The target is a thiol peroxidase from Planctomycetota, or possibly one domain of it. Its binding site consists mostly of loops, with a few strand residues and one from a helix.

Target sequence: MAERTGLVTMKGNPLTLTGNEVKVGQKAPDVDLVANDLSTVKLSSLSKGKVCIIACVPSLDTPVCDVETRRFNVEAGNLGSSVAVLTVSMDLPFAQARWCGAAGVKNVQTLSDHRDAAFGKAYGVEIQGLRLLARAVFVVDKKGVVQYVEIVKEVTSEPNYAAALEAAKKLL

Starting binder, a helical miniprotein of 81 residues: GSMTQEEFLRLLARFLEENRSRLSEFARRFYEAMLRQAREEPISERALRRAEDLLEEARQYARSRFEVYQALFKIFMALLQ

Co-folded model of the target and the binder:
């Protein structure tokens, strides 16, 4: 598994990402994720026929992840059914469901990578040694091709919402 | 009851040591470094109280290796905001 340094920090402490780098122009890797009801779902089945914004976060139970996911929830509502917005984290499915209920989130689907870190490995966003995903955003077109990638350097910082949303809008 | 920053950091260090076998070598070293970073600057009373609540929850309920990893991340995020 590839190791990449210099890309992410937590409060200035450097971290290493493991997994395969995903680049613009590449076919989005397909992986199994765990839905809130514990069913296994393929990422491709959730994005089929749609532009897909895939955000990954370290944990929904932290302030920045909460703000980010609520922001994407609002924007998903504005973009309509032609865009799928997915948030992936290492949180257990029950924790994600609890967070969604408490937050009133209806337009973003949360998916768990806790079992095998399959998403983290396939997208190169697993934080080595911490059992967490970095903060990153991928936008995938209707043909399943990656058209936007942001890896947020400081994990406590928000992603560039405007850039991600603009990338998604251009693909509709 | 609120405790001093020094008292809290000693308790957090104990939690980290008690869970040493559940952590990879990298995770242990990483959080030990973050603990040292936390000693270098005053932590606000609000951040300290949030971290105290999270640590108490973790000491009472975090049983699996996965739960310990999640708890440590949340505690340090609250502590070092």
């Amino acid at each position: 598994m590839a190791e990449r340094t210099g890309l992410v920090t937590m409060k200035g402490n450097p971290l290493t990402l493991t997994g395969n780098e995903v680049k613009v122009g590449q076919k989005a890797p397909d992986v199994d994720l765990v839905a809130n009801d514990l069913s296994t779902v393929k990422l491709s089945s959730l994005s089929k026929g749609k532009v897909c914004i895939i955000a990954c976060v370290p944990s929904l139970d932290t302030p920045v992840c909460d703000v980010e996911t609520r922001r994407f929830n609002v924007e998903a509502g504005n973009l309509g059914s032609s865009v799928a917005v997915l948030t992936v984290s290492m949180d257990l499915p029950f924790a994600q469901a609890r967070w969604c209920g408490a937050a009133g989130v209806k337009n973003v689907q949360t998916l768990s990578d806790h079992r095998d870190a399959a998403f983290g490995k396939a997208y190169g966003v697993e934080i080595q040694g911490l059992r967490l995903l970095a903060r990153a955003v991928f936008v995938v077109d209707k043909k399943g091709v990656v058209q936007y990638v942001e890896i947020v350097k400081e994990v406590t910082s928000e992603p560039n919402y405007a850039a991600a949303l603009e990338a998604a809008k251009k693909l509709l | 009851g609120s405790m001093t920053q020094e008292e809290f950091l000693r308790l957090l260090a104990r939690f980290l040591e008690e869970n040493r076998s559940r952590l990879s070598e990298f995770a242990r070293r990483f959080y030990e470094a973050m603990l040292r970073q936390a000693r270098e600057e005053p932590i606000s009373e609000r951040a300290l109280r949030r971290a105290e609540d999270l640590l108490e929850e973790a000491r009472q309920y975090a049983r699996s290796r996965f739960e310990v990893y999640q708890a440590l991340f949340k505690i340090f995020m609250a502590l070092l905001q």

All structures and shifts in binding described here are computed predictions, not measurements. Each step changes the binder and is compared with the parent sequence, the best design so far. Changes are carried forward only when they improve on it.

What does Met34Asn do in helix 2?

The predicted effect is negative. Met34 rests against target Met10 and Lys11, and with asparagine there the binder cannot be placed reliably. A shorter, polar side chain probably covers those residues less well.

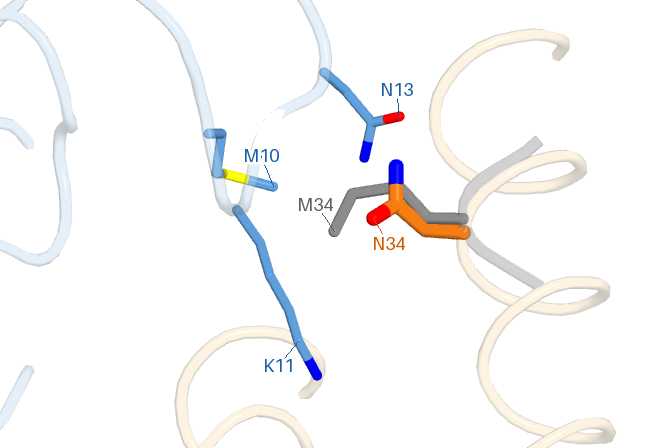
Met34Asn, with the old side chain in gray, the new one in orange, and target Met10, Lys11 and Asn13 in blue. Here and below, any dashes link polar atoms that lie close in one sampled model; only those that persist from model to model count as bonds in the text.

How does Phe30Lys fare, one turn away?

The modelled interaction gets much weaker, and no dependable pose emerges. Phe30 lies against target Met10, Asn13, Leu15 and Leu130, a largely hydrophobic patch likely to suit a ring better than a charge.

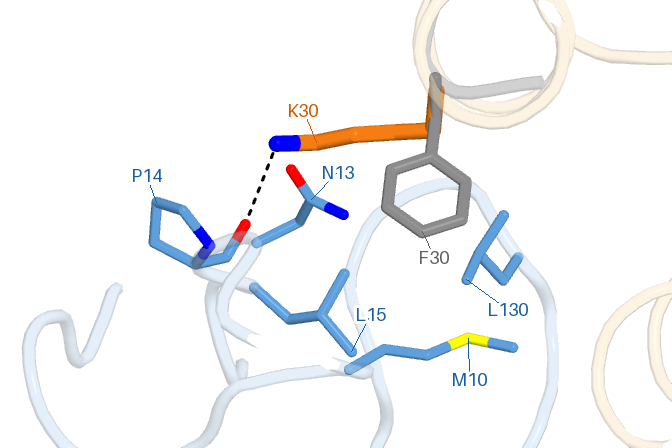
Phe30Lys beside target Met10, Asn13, Leu15 and Leu130.

What about Met77Ile in helix 4?

The prediction is essentially unchanged, so Met77 stays. Isoleucine keeps the contacts with target Met10 and Thr62 and gives up Thr156, apparently at little cost.

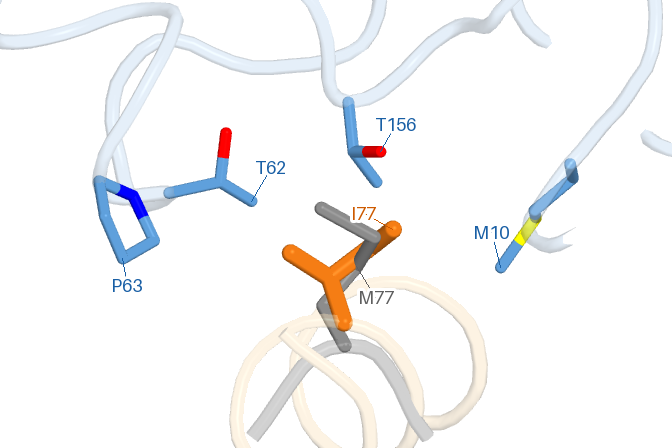
Met77Ile near target Met10, Thr62 and Thr156.

What happens with Ser24Thr, Phe66Lys, Phe73Met and Phe76Met together?

This variant comes out far behind in the prediction, its placement uncertain. In the parent, Ser24 hydrogen bonds to the backbone of target Gly129, and Phe66 meets target Met90, Leu92 and His114. Phe73 sits among target Met10, Pro58, Ser59, Thr62 and Leu132, while the binder's Phe76 makes no lasting contact. Losing the rings at 66 and 73 is a plausible cause, though neither is isolated.

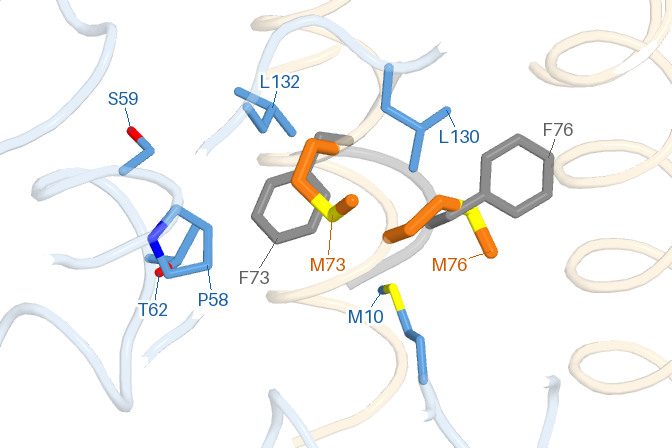
Phe73Met and Phe76Met with target Met10, Pro58, Thr62 and Leu132.

And Phe26Tyr, Met34Phe, Gln70Arg and Leu80Arg?

The predicted effect is strongly negative, with no trustworthy structure. The parent's Phe26 covers target Leu15, Gly129 and Leu130, its Gln70 grazes the site near target Arg131, and its Met34 and Leu80 touch target Lys11. The larger side chains may crowd the interface, or the arginines may be repelled by those positive residues.

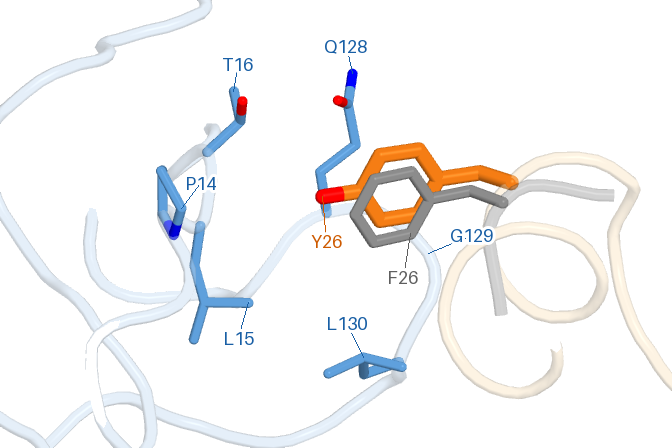
Phe26Tyr beside target Leu15, Gly129 and Leu130.

Where do Tyr31Glu, Gln70Tyr, Phe73Tyr and Leu80Phe lead?

They leave the modelled interaction much weaker and the pose unresolved. Tyr31 leans on target Leu130 in the parent, a nonpolar contact that glutamate would probably serve poorly. Tyrosines at 70 and 73 might also bury hydroxyl groups without partners.

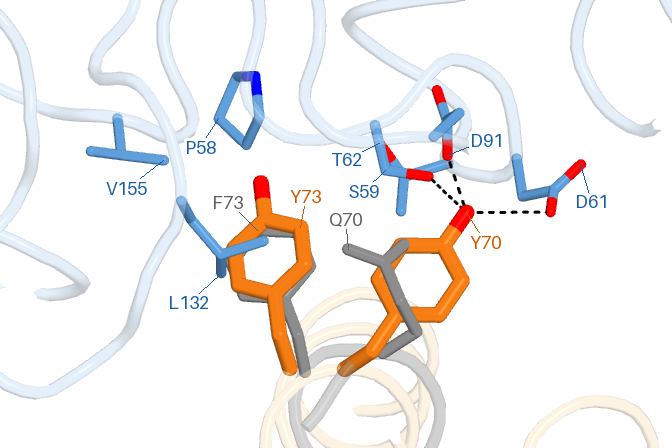
Phe73Tyr and Gln70Tyr near target Pro58, Ser59, Asp91 and Leu132.

What comes of Phe30Tyr, Phe66His, Phe73Trp and Leu80Trp?

The modelled interaction gets much stronger, and this becomes the parent sequence. Tyr30 adds a hydrogen bond to the backbone of target Asn13, keeping Leu15 and Leu130 but leaving Met10. His66 adds one to the backbone of target Met90, keeping Leu92 but leaving His114. Trp73 trades target Ser59 and Thr62 for Leu130 and Val155, and Trp80 lies across target Met10 and Lys11 without the earlier backbone hydrogen bond.

Elsewhere, binder Glu41 gains a salt bridge to target Lys11, and binder Gln81 meets target Pro63. Rings that can also hydrogen bond plausibly suit a site with exposed backbone, but this step cannot divide the credit.

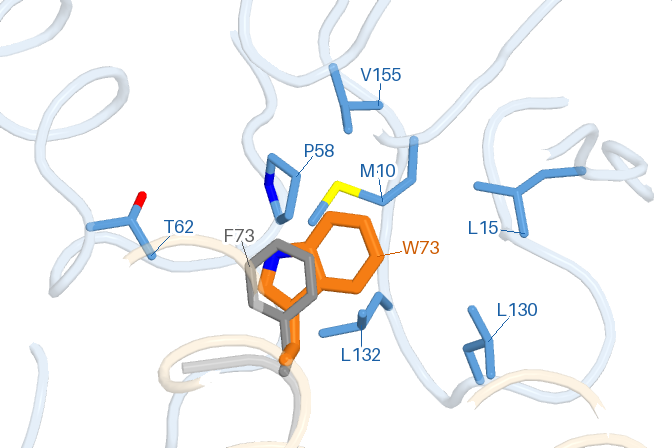
Phe73Trp among target Met10, Pro58, Leu130, Leu132 and Val155.

How do Phe26Glu, Tyr30Phe, Glu41Asp and Lys74Glu compare?

They come out far behind in the prediction. Position 26 shifts from target Gly129 and Leu130 to Gln128, Phe30 lacks the bond to target Asn13, and Asp41 hardly reaches target Lys11. Glu74 puts a like charge beside target Asp61, where lysine makes a salt bridge. Binder Tyr31 and His66 lose contacts too, and gains at Ser24 and Met34 evidently do not compensate.

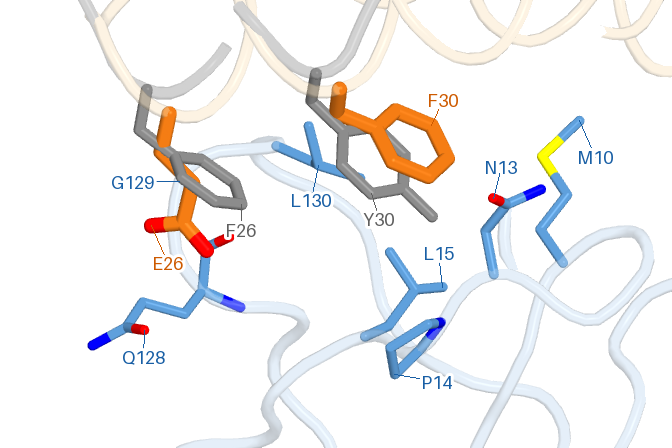
Tyr30Phe and Phe26Glu with target Asn13, Leu15, Gln128 and Leu130.

What follows from Ala27Ser, Tyr31Phe, Met34Pro and Trp73Phe?

Their predicted effect is negative. Binder positions 26, 27, 30 and 31 all lose touch with target Leu130, perhaps because proline distorts helix 2, although Pro34 itself meets target Met10 and Asn13. Phe73 swaps target Pro58 and Val155 for Leu15 and Ile127, and binder Gln70 gains hydrogen bonds to the target backbone.

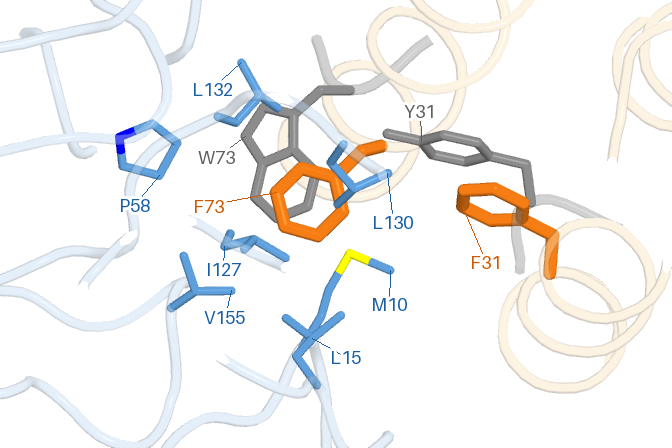
Trp73Phe and Tyr31Phe near target Met10, Leu15, Ile127 and Leu130.

What does Met77His do?

It makes the modelled interaction much weaker and leaves no reliable pose. Met77 now nestles among target Met10, Thr62, Val155 and Thr156, where a rigid, polar ring probably fits less well than a flexible, nonpolar chain.

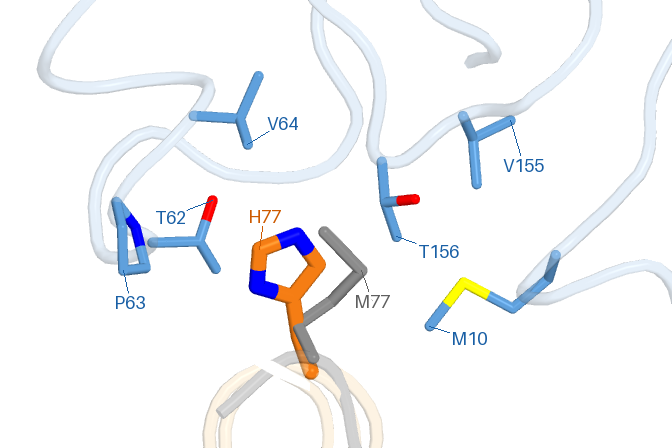
Met77His among target Met10, Thr62, Val155 and Thr156.

How about Leu12Val, Tyr69Gly, Trp73Phe and Trp80Phe?

The combination comes out behind in the prediction. Binder position 12 has no stable target contact either way. Gly69 gives up tyrosine's packing against target Leu130 and Arg131 and may loosen helix 4. Phe73 exchanges target Val155 for Ile127, and Phe80 keeps only target Lys11. Despite some new contacts elsewhere, His66 also stops packing against target Met90 and Leu92.

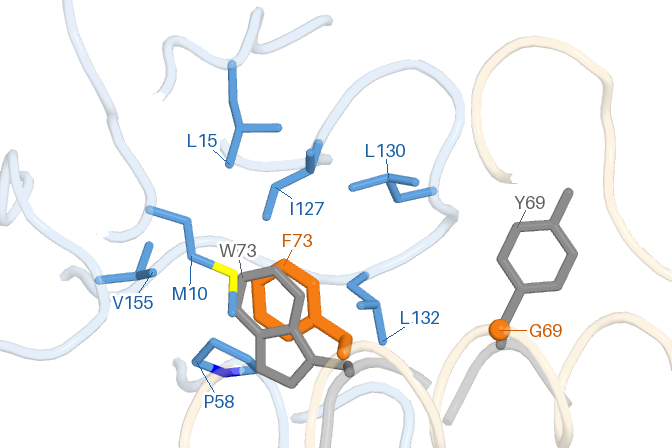
Trp73Phe and Tyr69Gly with target Met10, Pro58, Leu130 and Leu132.

What results from Phe26Leu, Ala27Arg, Gln37Arg and Met77Gly?

The predicted effect is strongly negative, and the binder's position is unclear. The parent's Gln37 hydrogen bonds to target Asn13 and the Lys11 backbone, so arginine would bring a positive charge near that lysine. Removing the Phe26 ring and the Met77 side chain could matter as much.

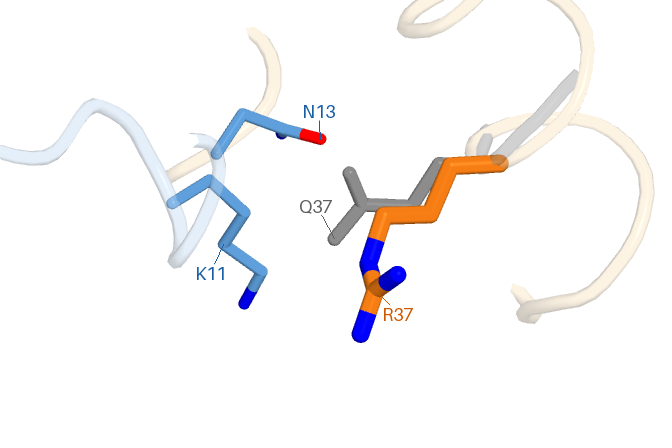
Gln37Arg, laid onto the parent's pose, beside target Lys11 and Asn13.

And Met77Leu alone?

The modelled interaction gets weaker. Leucine retains target Met10, Thr62 and Thr156 but misses Val155. Since isoleucine is neutral in the earlier parent, the cost may depend on shape and surroundings as well as hydrophobicity.

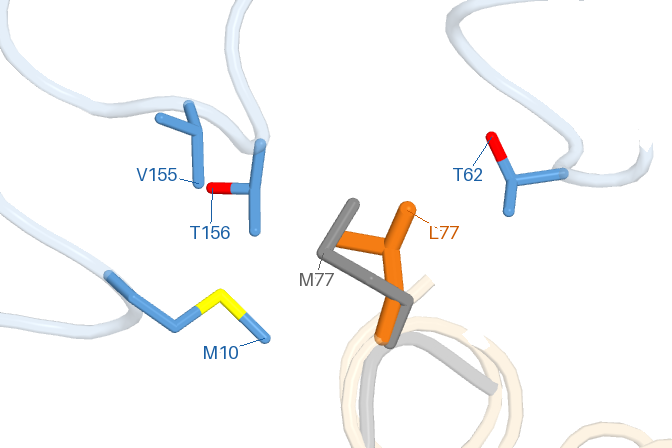
Met77Leu near target Met10, Thr62, Val155 and Thr156.

How does the binder take Met34Ile, Tyr69Trp, Gln70Asn and Lys74Glu?

It comes out far behind in the prediction, without a credible pose. Lys74Glu again reverses the charge facing target Asp61, a likely contributor. Tryptophan might also be too bulky against target Leu130 and Arg131.

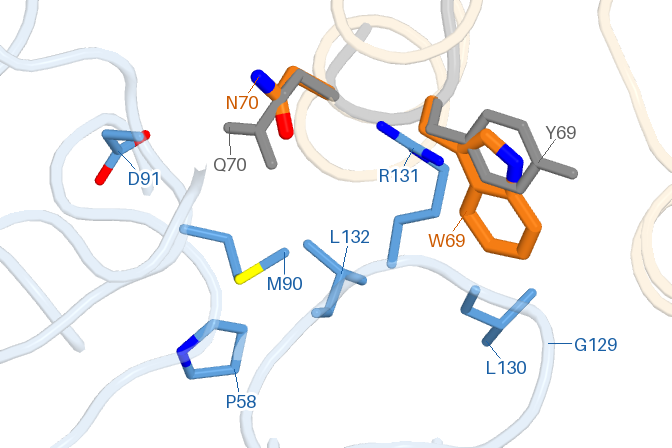
Tyr69Trp and Gln70Asn, laid onto the parent's pose, near target Met90, Leu130 and Arg131.

What happens with Glu41Ser, in a binder loop?

The modelled interaction gets much weaker. The salt bridge to target Lys11 disappears, and serine makes no lasting contact in its place, which suggests that this charge pair matters greatly.

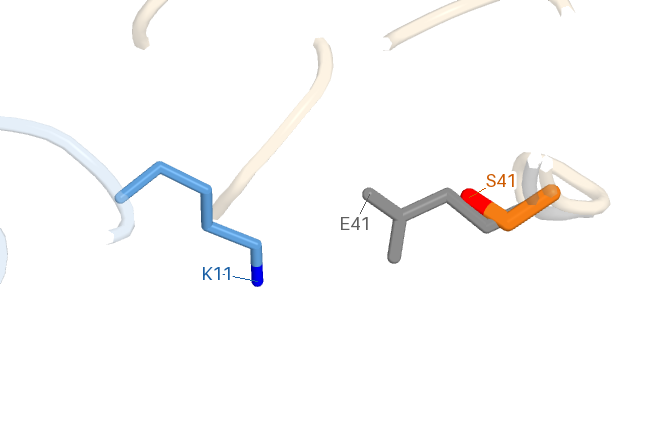
Glu41Ser with target Lys11.

What about Gln37Lys nearby?

Its predicted effect is strongly negative. Lys37 still bonds to the backbone of target Lys11 but loses target Asn13, and the binder's Glu41 salt bridge breaks. The added positive charge may repel the target lysine or compete for the glutamate.

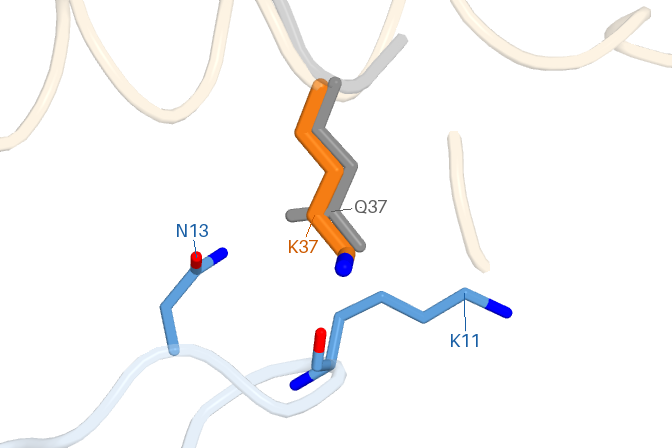
Gln37Lys beside target Lys11 and Asn13.

What does Trp73Phe do by itself?

It comes out ahead in the prediction and is kept. Phe73 regains target Ser59 and Thr62, releases Leu130, and holds Met10, Pro58, Leu132 and Val155. Target Met10 now touches binder Tyr30 and no longer Trp80. The smaller ring seems to fit better, so the earlier setbacks that include this change probably stem from its companions.

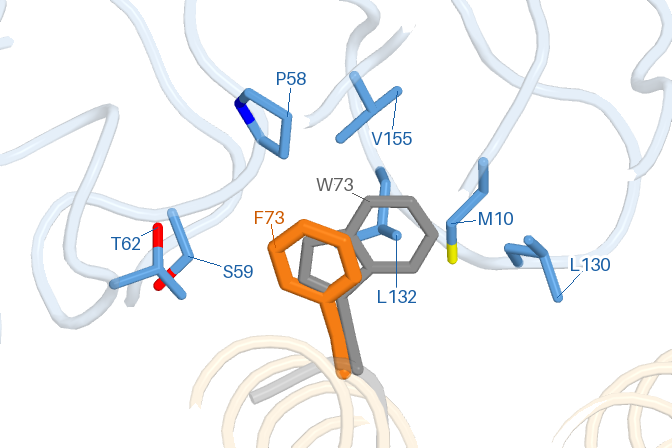
Trp73Phe among target Met10, Pro58, Ser59, Thr62, Leu132 and Val155.

This last variant is the best overall. It differs from the start by Phe30Tyr, Phe66His and Leu80Trp, which together put it far ahead in the prediction, with a confidently modelled interface.

Final sequence: GSMTQEEFLRLLARFLEENRSRLSEFARRYYEAMLRQAREEPISERALRRAEDLLEEARQYARSRHEVYQALFKIFMALWQ

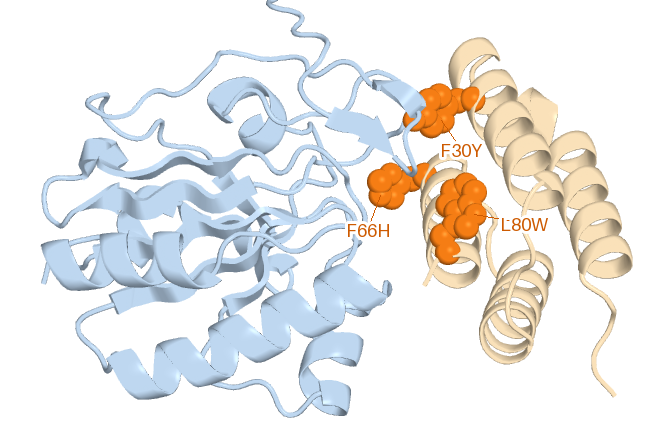
The final complex, with the target pale blue, the binder pale orange, and side chains that differ from the start as orange spheres.

Against this target, the predictions favor a hydrophobic face on binder helices 2 and 4. Phe26, Tyr30, Tyr31 and Tyr69 gather around target Leu130, while binder Met34, Phe73 and Met77 cover target Met10. Position 73 prefers phenylalanine to tryptophan, and 77 suits a nonpolar chain, with nothing tried beating methionine. Rings that hydrogen bond to the target backbone at 30 and 66, with tryptophan at 80, are favored as a set.

Among polar contacts, the predictions favor Gln37 and Glu41 facing target Asn13 and Lys11 and, on less direct evidence, Lys74 facing target Asp61. They disfavor lysine at 30 or 37, asparagine at 34, histidine at 77 and loss of the acid at 41. Proline or glycine in the contacting helices also looks unfavorable, though each appears only alongside other changes.